The binder covers a patch of EpsQ, a protein from Bacillota, where two helices flank an exposed strand and its adjoining loops. The target sequence, which may be a single domain of the protein, is: MIKKICAGIVTYNPDILRLKKNISNIANQVKTIIIFDNGSENINNIIELISCYSNVYILNNPENKGIAYALNKIFEWGKKNNFEWVLTLDQDSVAPLNLIKYLSEFISEKNAIVAPNILYKDNEQYKEIHDHDYEYVSWAITSASLTQLKAWEEIGGFDEYLFIDKVDYDFCVRLRCKGYFLVRTYKVTLDHELGNLNCIRLFGKTIYVTHHSPQRKYYMVRNSIYLKKKLGSGTPARDVIKLIAKTLLFEKKKMLNFSFIYRGIVDGAKS

The starting binder is a nanobody with this sequence: QVQLVESGGGLVQPGRSLRLSCAASGYDISRITMAWYRQAPGKQRELVASIDIDDDTEYADSVKGRFTISRDNGKNTVYLQMNSLKPEDTAVYYCNVLTAKYWGQGTQVTVSS

The two are predicted to dock like this:
């Protein structure tokens, strides 16, 4: 079982202490850990870190080619080395102990992804009581998710045009279109940080505001338009309007952000 | 204490061959992509060749078919075999991990009549 599972971590300028804790929690749960470094400036610190582990290897690229490219390189390596499942981890989350034990309960031909419960620690403390130990879901983030390599190969992998943003959404939609199931288990929980998240109270409701770089906004717009054409799903007009409104209300460099949004619209329409 | 020491450079005539060596200490080169770079006077450093953890190689267009990167994991050493050398191959050659930010002294290769 553990011999057929590898883990993949995509890195770009990671916090070394957090990366070390993540690796230390996972190194004995999988046969091999592959780090795909997407062009980090602190690559030498990553190299020094892995010297403490006999089963950690680095693939790297001179420049950041986005998350979809990096994930595909990890899965291609896993296929070449006869693995059947890939545990994907982002650099900012620390995998729980016994993660693979609980995810492995749902390993089957029909399940393309087995994901843990997610606790967003940047929000208010939230404990959720569930009536059941698992559920079938329509999508899951790639952090701490166990993905069937055969399913990844059957749908042609992650769409590298996306670069970043909506990569997991597109992947999950295409898996479900092939008849695969996606499972979330509540027996194990990942503590996950949302980065630039803020909270605003409006009309008795809590509204979460995520701040994105101008470049991230470009991809958010471009990809939403592109995926509407590719998958026939999504709400690009709504997504763009929400992003424009958030930029007007919360961004200091409004003109810079709007220029990237505009370029996203143009490039998304051309794709 | 991670160290990479390049050697094997020198002065050679056009059309001749050189083999560069890069001895590593303090970490295991079999677990990361290793690369050779070069920097000619007045020019930016460029990637020449790389070899990944599966021994898959990539080369700059200017050296394809002439240069070969390899490694000996038992000696923890990376090599660059340079055949059919041309004057434009004159540069300081550096061994490093791919995307490194800090560089050693390198080894000088001069191709001249």
């Amino acid at each position: 079982m553990i011999k057929k599972i590898c883990a993949g971590i995509v890195t770009y300028n990671p916090d070394i202490l957090r990366l070390k804790k993540n690796i230390s929690n996972i190194a004995n749960q999988v046969k091999t850990i592959i780090i795909f470094d997407n062009g980090s400036e602190n690559i030498n610190n990553i190299i020094e870190l892995i010297s403490c582990y006999s089963n950690v290897y680095i693939l790297n690229n001179p420049e950041n080619k986005g998350i979809a490219y990096a994930l595909n390189k990890i899965f291609e390596w896993g296929k070449k080395n006869n693995f059947e499942w890939v545990l994907t981890l982002d650099q900012d989350s620390v995998a729980p102990l016994n993660l693979i034990k609980y995810l492995s309960e749902f390993i089957s031909e029909k399940n393309a992804i087995v994901a843990p419960n997610i606790l967003y620690k940047d929000n208010e403390q939230y404990k959720e009581i569930h009536d059941h130990d698992y559920e079938y879901v329509s999508w899951a983030i790639t952090s701490a998710s166990l993905t069937q390599l055969k399913a990844w190969e059957e749908i042609g992998g992650f769409d590298e045009y996306l670069f970043i943003d909506k990569v997991d959404y597109d992947f999950c939609v295409r898996l479900r279109c092939k008849g695969y199931f996606l499972v979330r288990t509540y027996k194990v929980t990942l503590d996950h940080e949302l980065g630039n998240l803020n909270c605003i109270r409006l009309f008795g409701k809590t509204i979460y505001v995520t701040h994105h770089s101008p470049q991230r906004k470009y991809y958010m717009v471009r990809n939403s338009i592109y995926l509407k054409k590719k998958l026939g799903s999504g709400t690009p007009a709504r997504d763009v309007i929400k992003l424009i409104a958030k930029t007007l209300l919360f961004e200091k460099k409004k003109m810079l952000n709007f220029s990237f949004i505009y370029r996203g619209i143009v490039d998304g329409a051309k794709s | 204490q991670v160290q990479l020491v390049e050697s094997g450079g020198g002065l050679v005539q056009p059309g001749r061959s050189l083999r560069l060596s890069c001895a590593a200490s303090g970490y295991d080169i079999s677990r990361i992509t290793m690369a050779w770079y070069r920097q000619a006077p007045g020019k930016q450093r460029e990637l020449v060749a790389s070899i990944d953890i599966d021994d898959d190689t990539e080369y700059a267009d200017s050296v394809k078919g002439r240069f070969t990167i390899s490694r000996d994991n038992g000696k923890n050493t990376v090599y660059l075999q340079m055949n059919s050398l041309k004057p434009e191959d004159t540069a300081v050659y550096y061994c490093n991990v791919l995307t490194a930010k800090y560089w050693g002294q390198g080894t000088q290769v001069t191709v001249s009549s």

All structures and binding effects here are computer predictions, not measurements. Numbering runs sequentially along each chain rather than following an antibody scheme. Every mutation is in the binder and is made on the best design so far.

## Step 1: Ser30 and Ile32

Ser30 grazes target Tyr57, and Ile32 rests against target Ile47 and Ile58. Would p.Ser30Asn with p.Ile32Phe disrupt binding?

No, predicted binding looks about the same, and the starting design stays. Phe32 also reaches target Ile50, but Tyr27 leaves target Ile47 and Thr33 loses its hydrogen bond to target Asn60. Gains and losses may cancel.

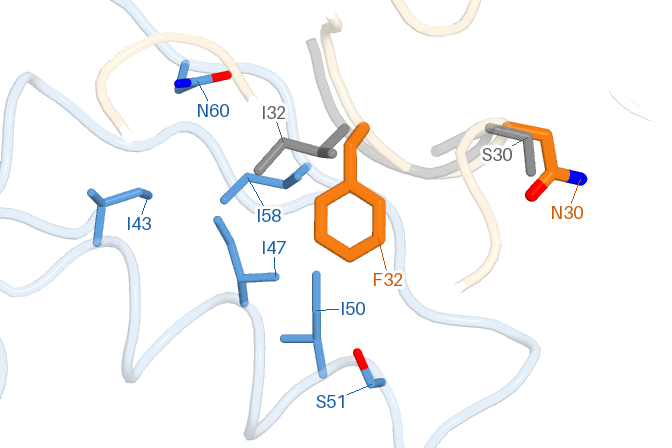
p.Ile32Phe and p.Ser30Asn near target Ile47, Ile50 and Ile58, with old side chains gray, new ones orange and target residues blue. Dashes in these pictures mark polar contacts in a single prediction; the description keeps to bonds found in a majority of the models.

## Step 2: Arg31 and Leu98

Arg31 hydrogen-bonds to the target backbone at Ile50, Tyr53 and Val56, lies against Tyr57 and pairs backbones with Ile58. Leu98 covers target Asn60 to Pro62. Does binding go up, down or stay flat after p.Arg31Tyr and p.Leu98Phe?

Far down, by prediction, and no reliable complex emerges. A rigid ring probably cannot reproduce arginine's hydrogen bonds, though either mutation could be responsible.

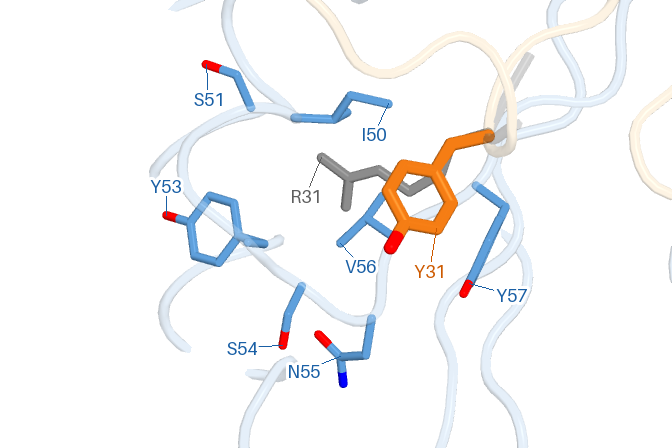
p.Arg31Tyr, overlaid on the earlier pose, near target Ile50 and Tyr53 to Tyr57.

## Step 3: Asp54 and Lys101

Asp54 hydrogen-bonds to target Trp77 and forms a salt bridge with Lys80, while binder Lys101 touches target Glu41. Is weaker binding predicted with p.Asp54Ser and p.Lys101Ile?

Yes, much weaker binding is predicted, and the binder's placement becomes uncertain. Each mutation removes a charge beside an opposite one, which plausibly costs attraction.

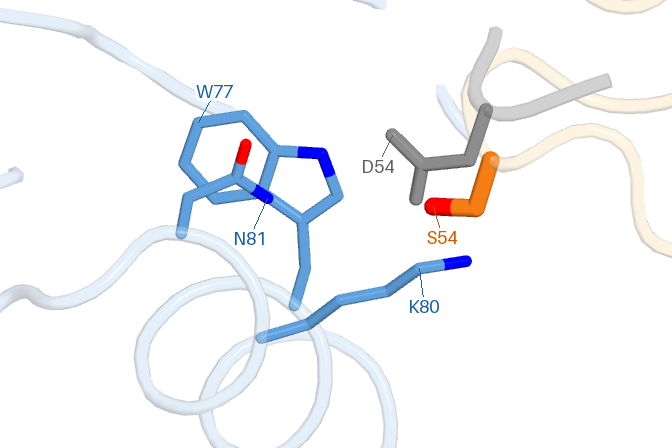
p.Asp54Ser beside target Trp77, Lys80 and Asn81.

## Step 4: Arg31 and Ala100

Arg31 bonds to the target backbone around Tyr53, and Ala100 brushes target Ile43. Would p.Arg31Lys with p.Ala100Ser disrupt binding?

No, the pair enhances predicted binding and becomes the best design so far. Lys31 hydrogen-bonds to the target backbone at Tyr53, Ser54 and Val56, while Ser100 only skims target Ile43 and Asn44. Lysine's flexible, positive tip may suit these carbonyl oxygens, but neither mutation can be credited alone.

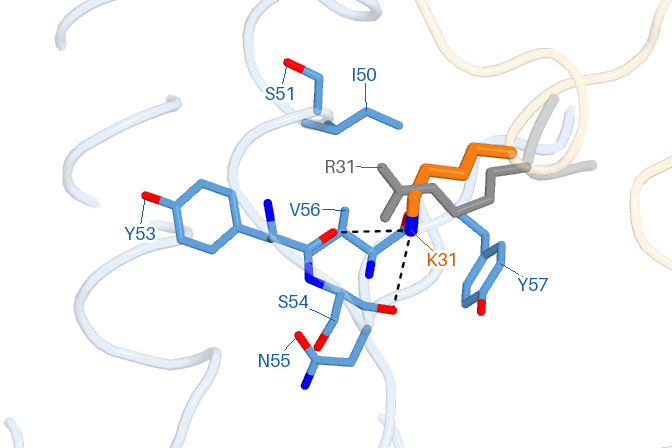
p.Arg31Lys beside target Ile50 and Tyr53 to Tyr57.

## Step 5: Asp56 and Leu98

Asp56 forms a salt bridge with target Lys80, and Leu98 leans on target Asn60, bonding to it through its backbone. Up, down or flat: binding after p.Asp56Tyr and p.Leu98Ala?

Sharply down in the prediction, so both are dropped. Tyr56 finds no lasting partner, Ala98 hardly reaches the target, and Lys31 loses two hydrogen bonds. Giving up a charge pair and side-chain coverage together probably loosens the interface.

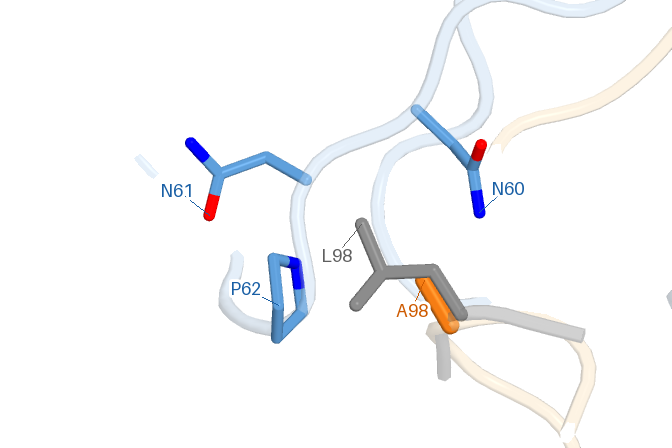
p.Leu98Ala beside target Asn60, Asn61 and Pro62.

## Step 6: Tyr27 and Tyr102

Tyr27 lies on target Ile47, and Tyr102 grazes target Asn44. Would one expect the p.Tyr27Asp and p.Tyr102Asp variant to bind less well?

Yes, far weaker binding is expected, with no dependable docking position. Aspartate is a poor cover for isoleucine, and the added negative charges may repel nearby target Glu48.

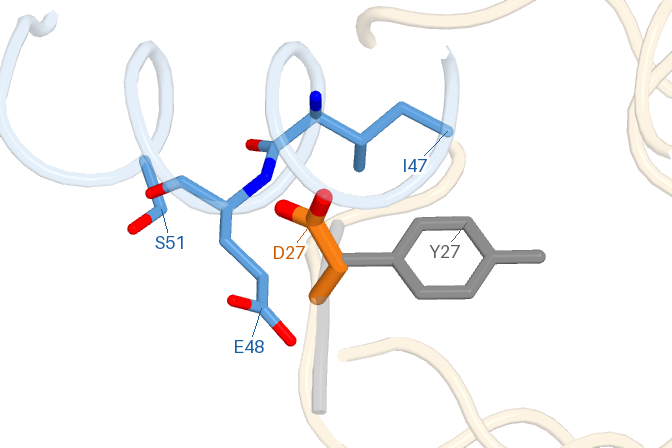
p.Tyr27Asp, overlaid on the earlier pose, near target Ile47, Glu48 and Ser51.

## Step 7: Lys31

Lys31 sits against target Ile50 and Tyr57 and bonds to the backbone between them. Would p.Lys31Tyr disrupt binding?

Yes, predicted binding is severely disrupted, and no credible complex forms. Tyrosine here is damaging on its own, which could also explain step 2. Its ring likely fits poorly where a slender chain reaches the backbone.

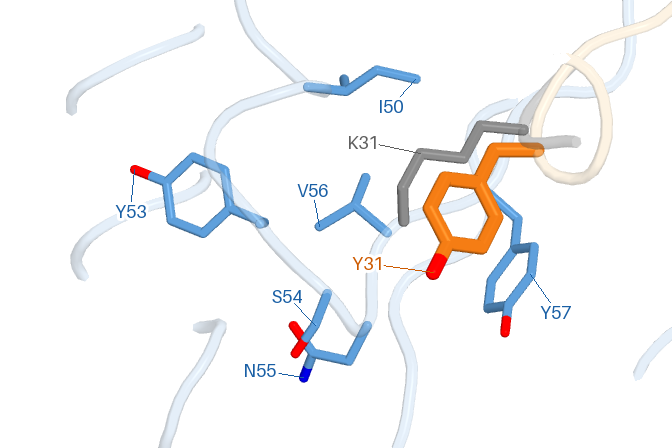
p.Lys31Tyr beside target Ile50 and Tyr53 to Tyr57.

## Step 8: Leu98 and Thr99

Both residues hydrogen-bond to target Asn60, and Thr99 also touches target Pro62. Is binding up, down or flat after p.Leu98Tyr and p.Thr99Gln?

Far up in the prediction, making this the best design so far. Both new side chains meet target Pro62, and Tyr98 keeps the backbone bond to Asn60. Elsewhere, Tyr27 gains a hydrogen bond to the backbone of target Ile47 and contact with Ser51, although Asp54 loses its salt bridge. Aromatic rings often stack well on proline, but the gain belongs to the pair and may partly reflect this wider resettling.

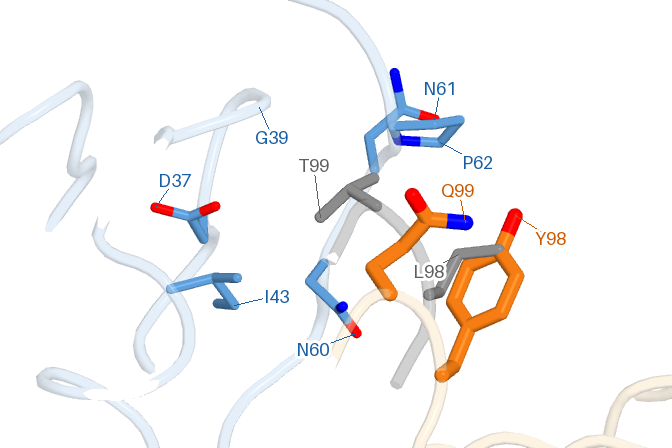
p.Leu98Tyr and p.Thr99Gln near target Asn60, Asn61 and Pro62.

## Step 9: Ile32

Ile32 now rests only on target Ile58. Is weaker binding expected with p.Ile32Val?

No, better binding is expected, and this becomes the best design so far. Val32 keeps the same partner, while Lys31 trades its bond to target Ser54 for contact with Ser51. The smaller side chain may seat more easily, though the contacts offer no clear explanation.

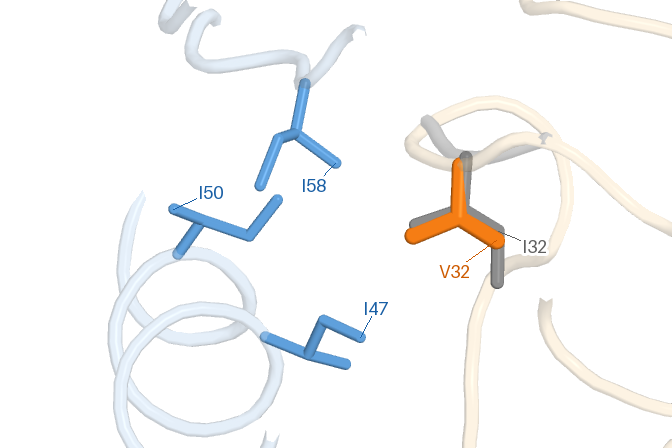
p.Ile32Val beside target Ile47, Ile50 and Ile58.

## Step 10: Lys31 and Lys101

Lys31 bonds to the target backbone at Tyr53 and Val56. Lys101 now engages target Asn44 and forms a salt bridge with Glu48. Would p.Lys31Leu with p.Lys101Arg disrupt binding?

Yes, predicted binding falls steeply, leaving no trustworthy pose. Arginine preserves the charge, whereas leucine's side chain cannot hydrogen-bond, so position 31 is the likelier cause.

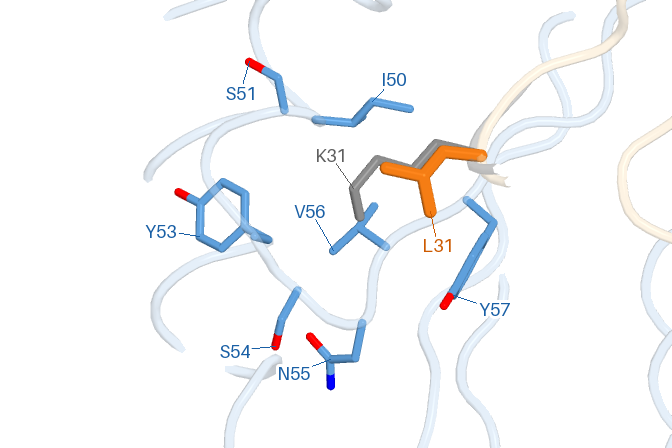
p.Lys31Leu, overlaid on the earlier pose, near target Ile50 and Tyr53 to Tyr57.

## Step 11: Thr33 and Lys101

Thr33 lightly touches target Ile58 and Asn60, and Lys101 pairs with target Glu48. Up, down or flat: binding after p.Thr33Phe and p.Lys101Asp?

Far down in the model, which cannot place the binder with confidence. Asp101 would face a like charge, and Phe33 may crowd the target strand.

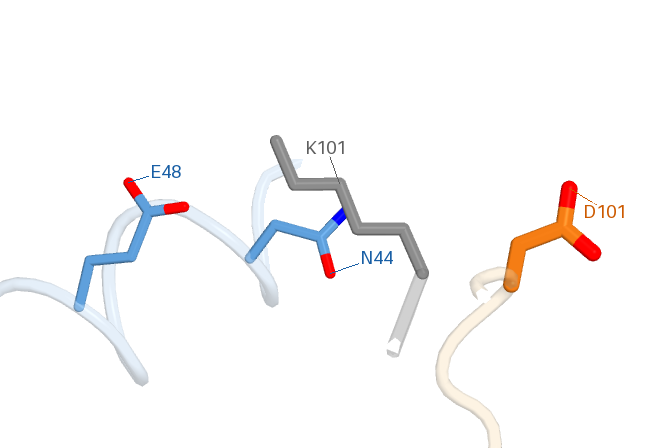
p.Lys101Asp, overlaid on the earlier pose, near target Asn44 and Glu48.

## Step 12: Asp54 and Tyr102

Asp54 hydrogen-bonds to target Trp77 and Asn81, and Tyr102 to target Glu48. Would one expect p.Asp54Tyr with p.Tyr102Ser to bind less well?

Yes, much weaker binding is expected. Tyr54 lies against target Trp77 and Lys80 and bonds to the Trp77 backbone, while Ser102 switches to target Asn44. These contacts apparently cannot replace the original polar ones, and Tyr27 also loses its hydrogen bond.

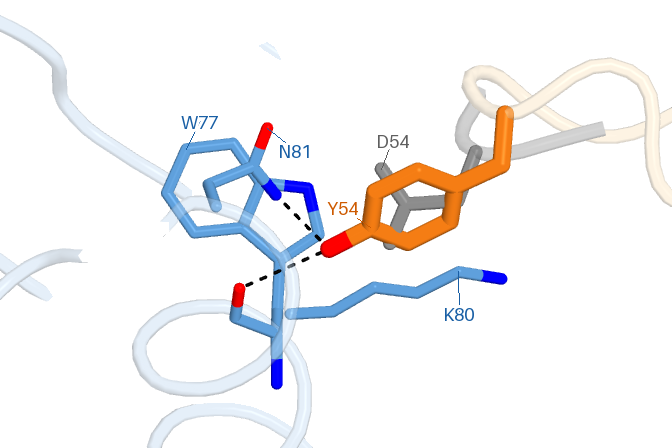
p.Asp54Tyr beside target Trp77, Lys80 and Asn81.

## Step 13: Tyr27 and Gln99

Tyr27 covers target Ile47 and Ser51 and bonds to the Ile47 backbone, while Gln99 rests on target Pro62. Would p.Tyr27Phe with p.Gln99His disrupt binding?

Yes, predicted binding suffers badly. His99 still meets target Pro62, but Phe27 scarcely reaches Ile47, which points toward the missing hydroxyl.

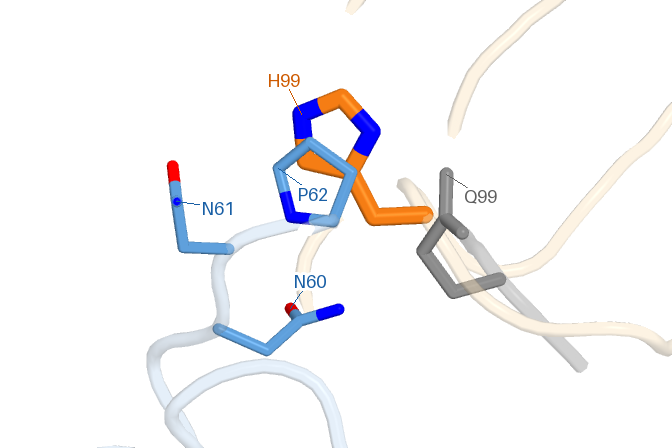
p.Gln99His beside target Asn60, Asn61 and Pro62.

## Step 14: Lys31 and Asp54

Lys31 bonds to the target backbone at Tyr53 and Val56, and Asp54 to target Trp77 and Asn81. Does binding rise, fall or hold after p.Lys31Gln and p.Asp54Gln?

It is predicted to fall, though less steeply than in the preceding step. Gln31 keeps the backbone bonds and adds one to target Ile50. Gln54 stays against target Trp77 and bonds to Lys80 through its backbone, but loses both original hydrogen bonds. Those losses, or neutralizing either charge, may account for the decline.

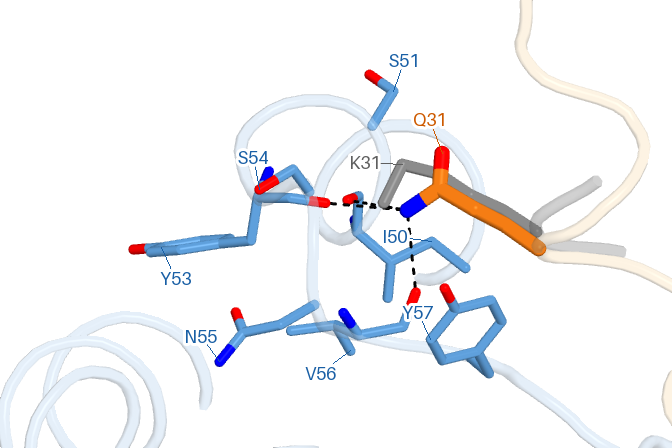
p.Lys31Gln beside target Ile50 and Tyr53 to Tyr57.

## Step 15: Lys31

Lys31 reaches the target backbone between Ser51 and Tyr57. Is weaker binding predicted with p.Lys31Trp?

Yes, far weaker binding is predicted, with no convincing pose. Like tyrosine, tryptophan seems too bulky and rigid for this site.

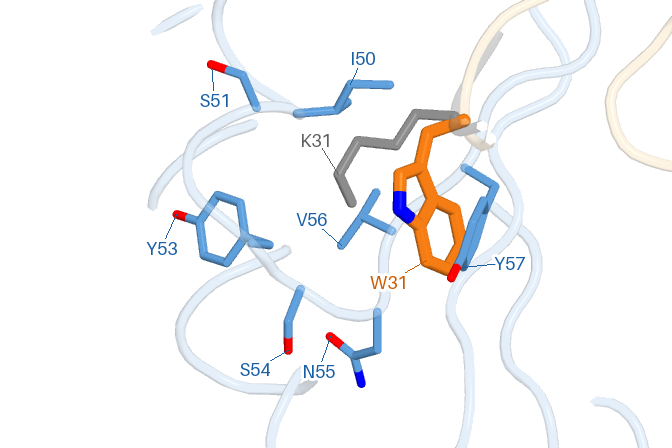
p.Lys31Trp, overlaid on the earlier pose, near target Ile50 and Tyr53 to Tyr57.

## Step 16: Tyr27

Tyr27 lies across target Ile47 and Ser51, hydrogen-bonded to the Ile47 backbone. Would p.Tyr27Phe alone disrupt binding?

Yes, predicted binding drops greatly. Phe27 holds no stable contact, and Lys31 loses its bond to target Val56. The hydroxyl appears to anchor this loop, and its removal could suffice to explain step 13.

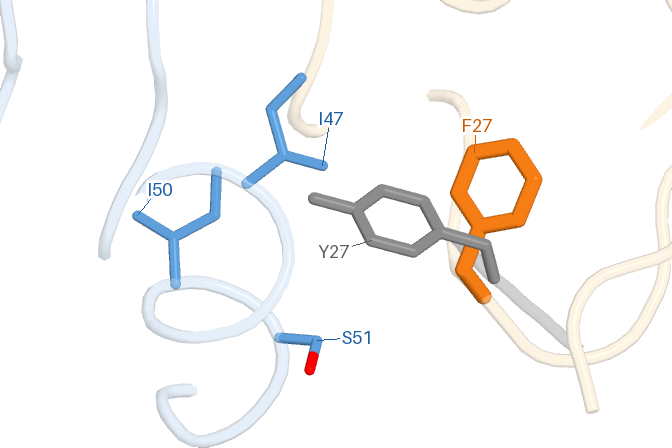
p.Tyr27Phe beside target Ile47, Ile50 and Ser51.

## What the target asks of a binder

The best design overall comes from step 9 and carries p.Arg31Lys, p.Ile32Val, p.Leu98Tyr, p.Thr99Gln and p.Ala100Ser. It has a confidently modelled interface and is predicted to bind far better than the start. Its sequence is: QVQLVESGGGLVQPGRSLRLSCAASGYDISKVTMAWYRQAPGKQRELVASIDIDDDTEYADSVKGRFTISRDNGKNTVYLQMNSLKPEDTAVYYCNVYQSKYWGQGTQVTVSS

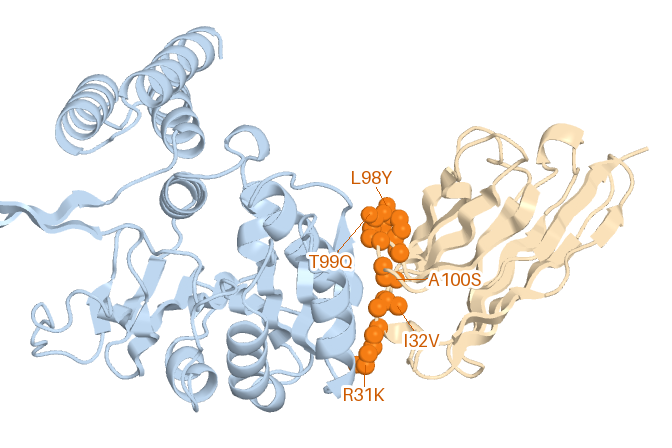
The final complex, with the target pale blue, the binder pale orange and side chains that differ from the start as orange spheres.

The predictions favor tyrosine at binder position 27, with its hydroxyl, and a slender hydrogen-bond donor at 31, preferably lysine, for the target backbone at Tyr53 and Val56. Valine at 32 suits target Ile58, and Tyr98 with Gln99 suits target Pro62. Binder Ile53, never varied, supplies hydrophobic contact with target Tyr57, Leu59 and Trp77.

They also favor keeping binder Asp54 and Asp56 near target Trp77, Lys80 and Asn81, and binder Lys101 and Tyr102 facing target Glu48, although this evidence comes from paired mutations. The clearest things to avoid are aromatic rings at 31 and phenylalanine at 27, followed by removing or reversing the complementary charges.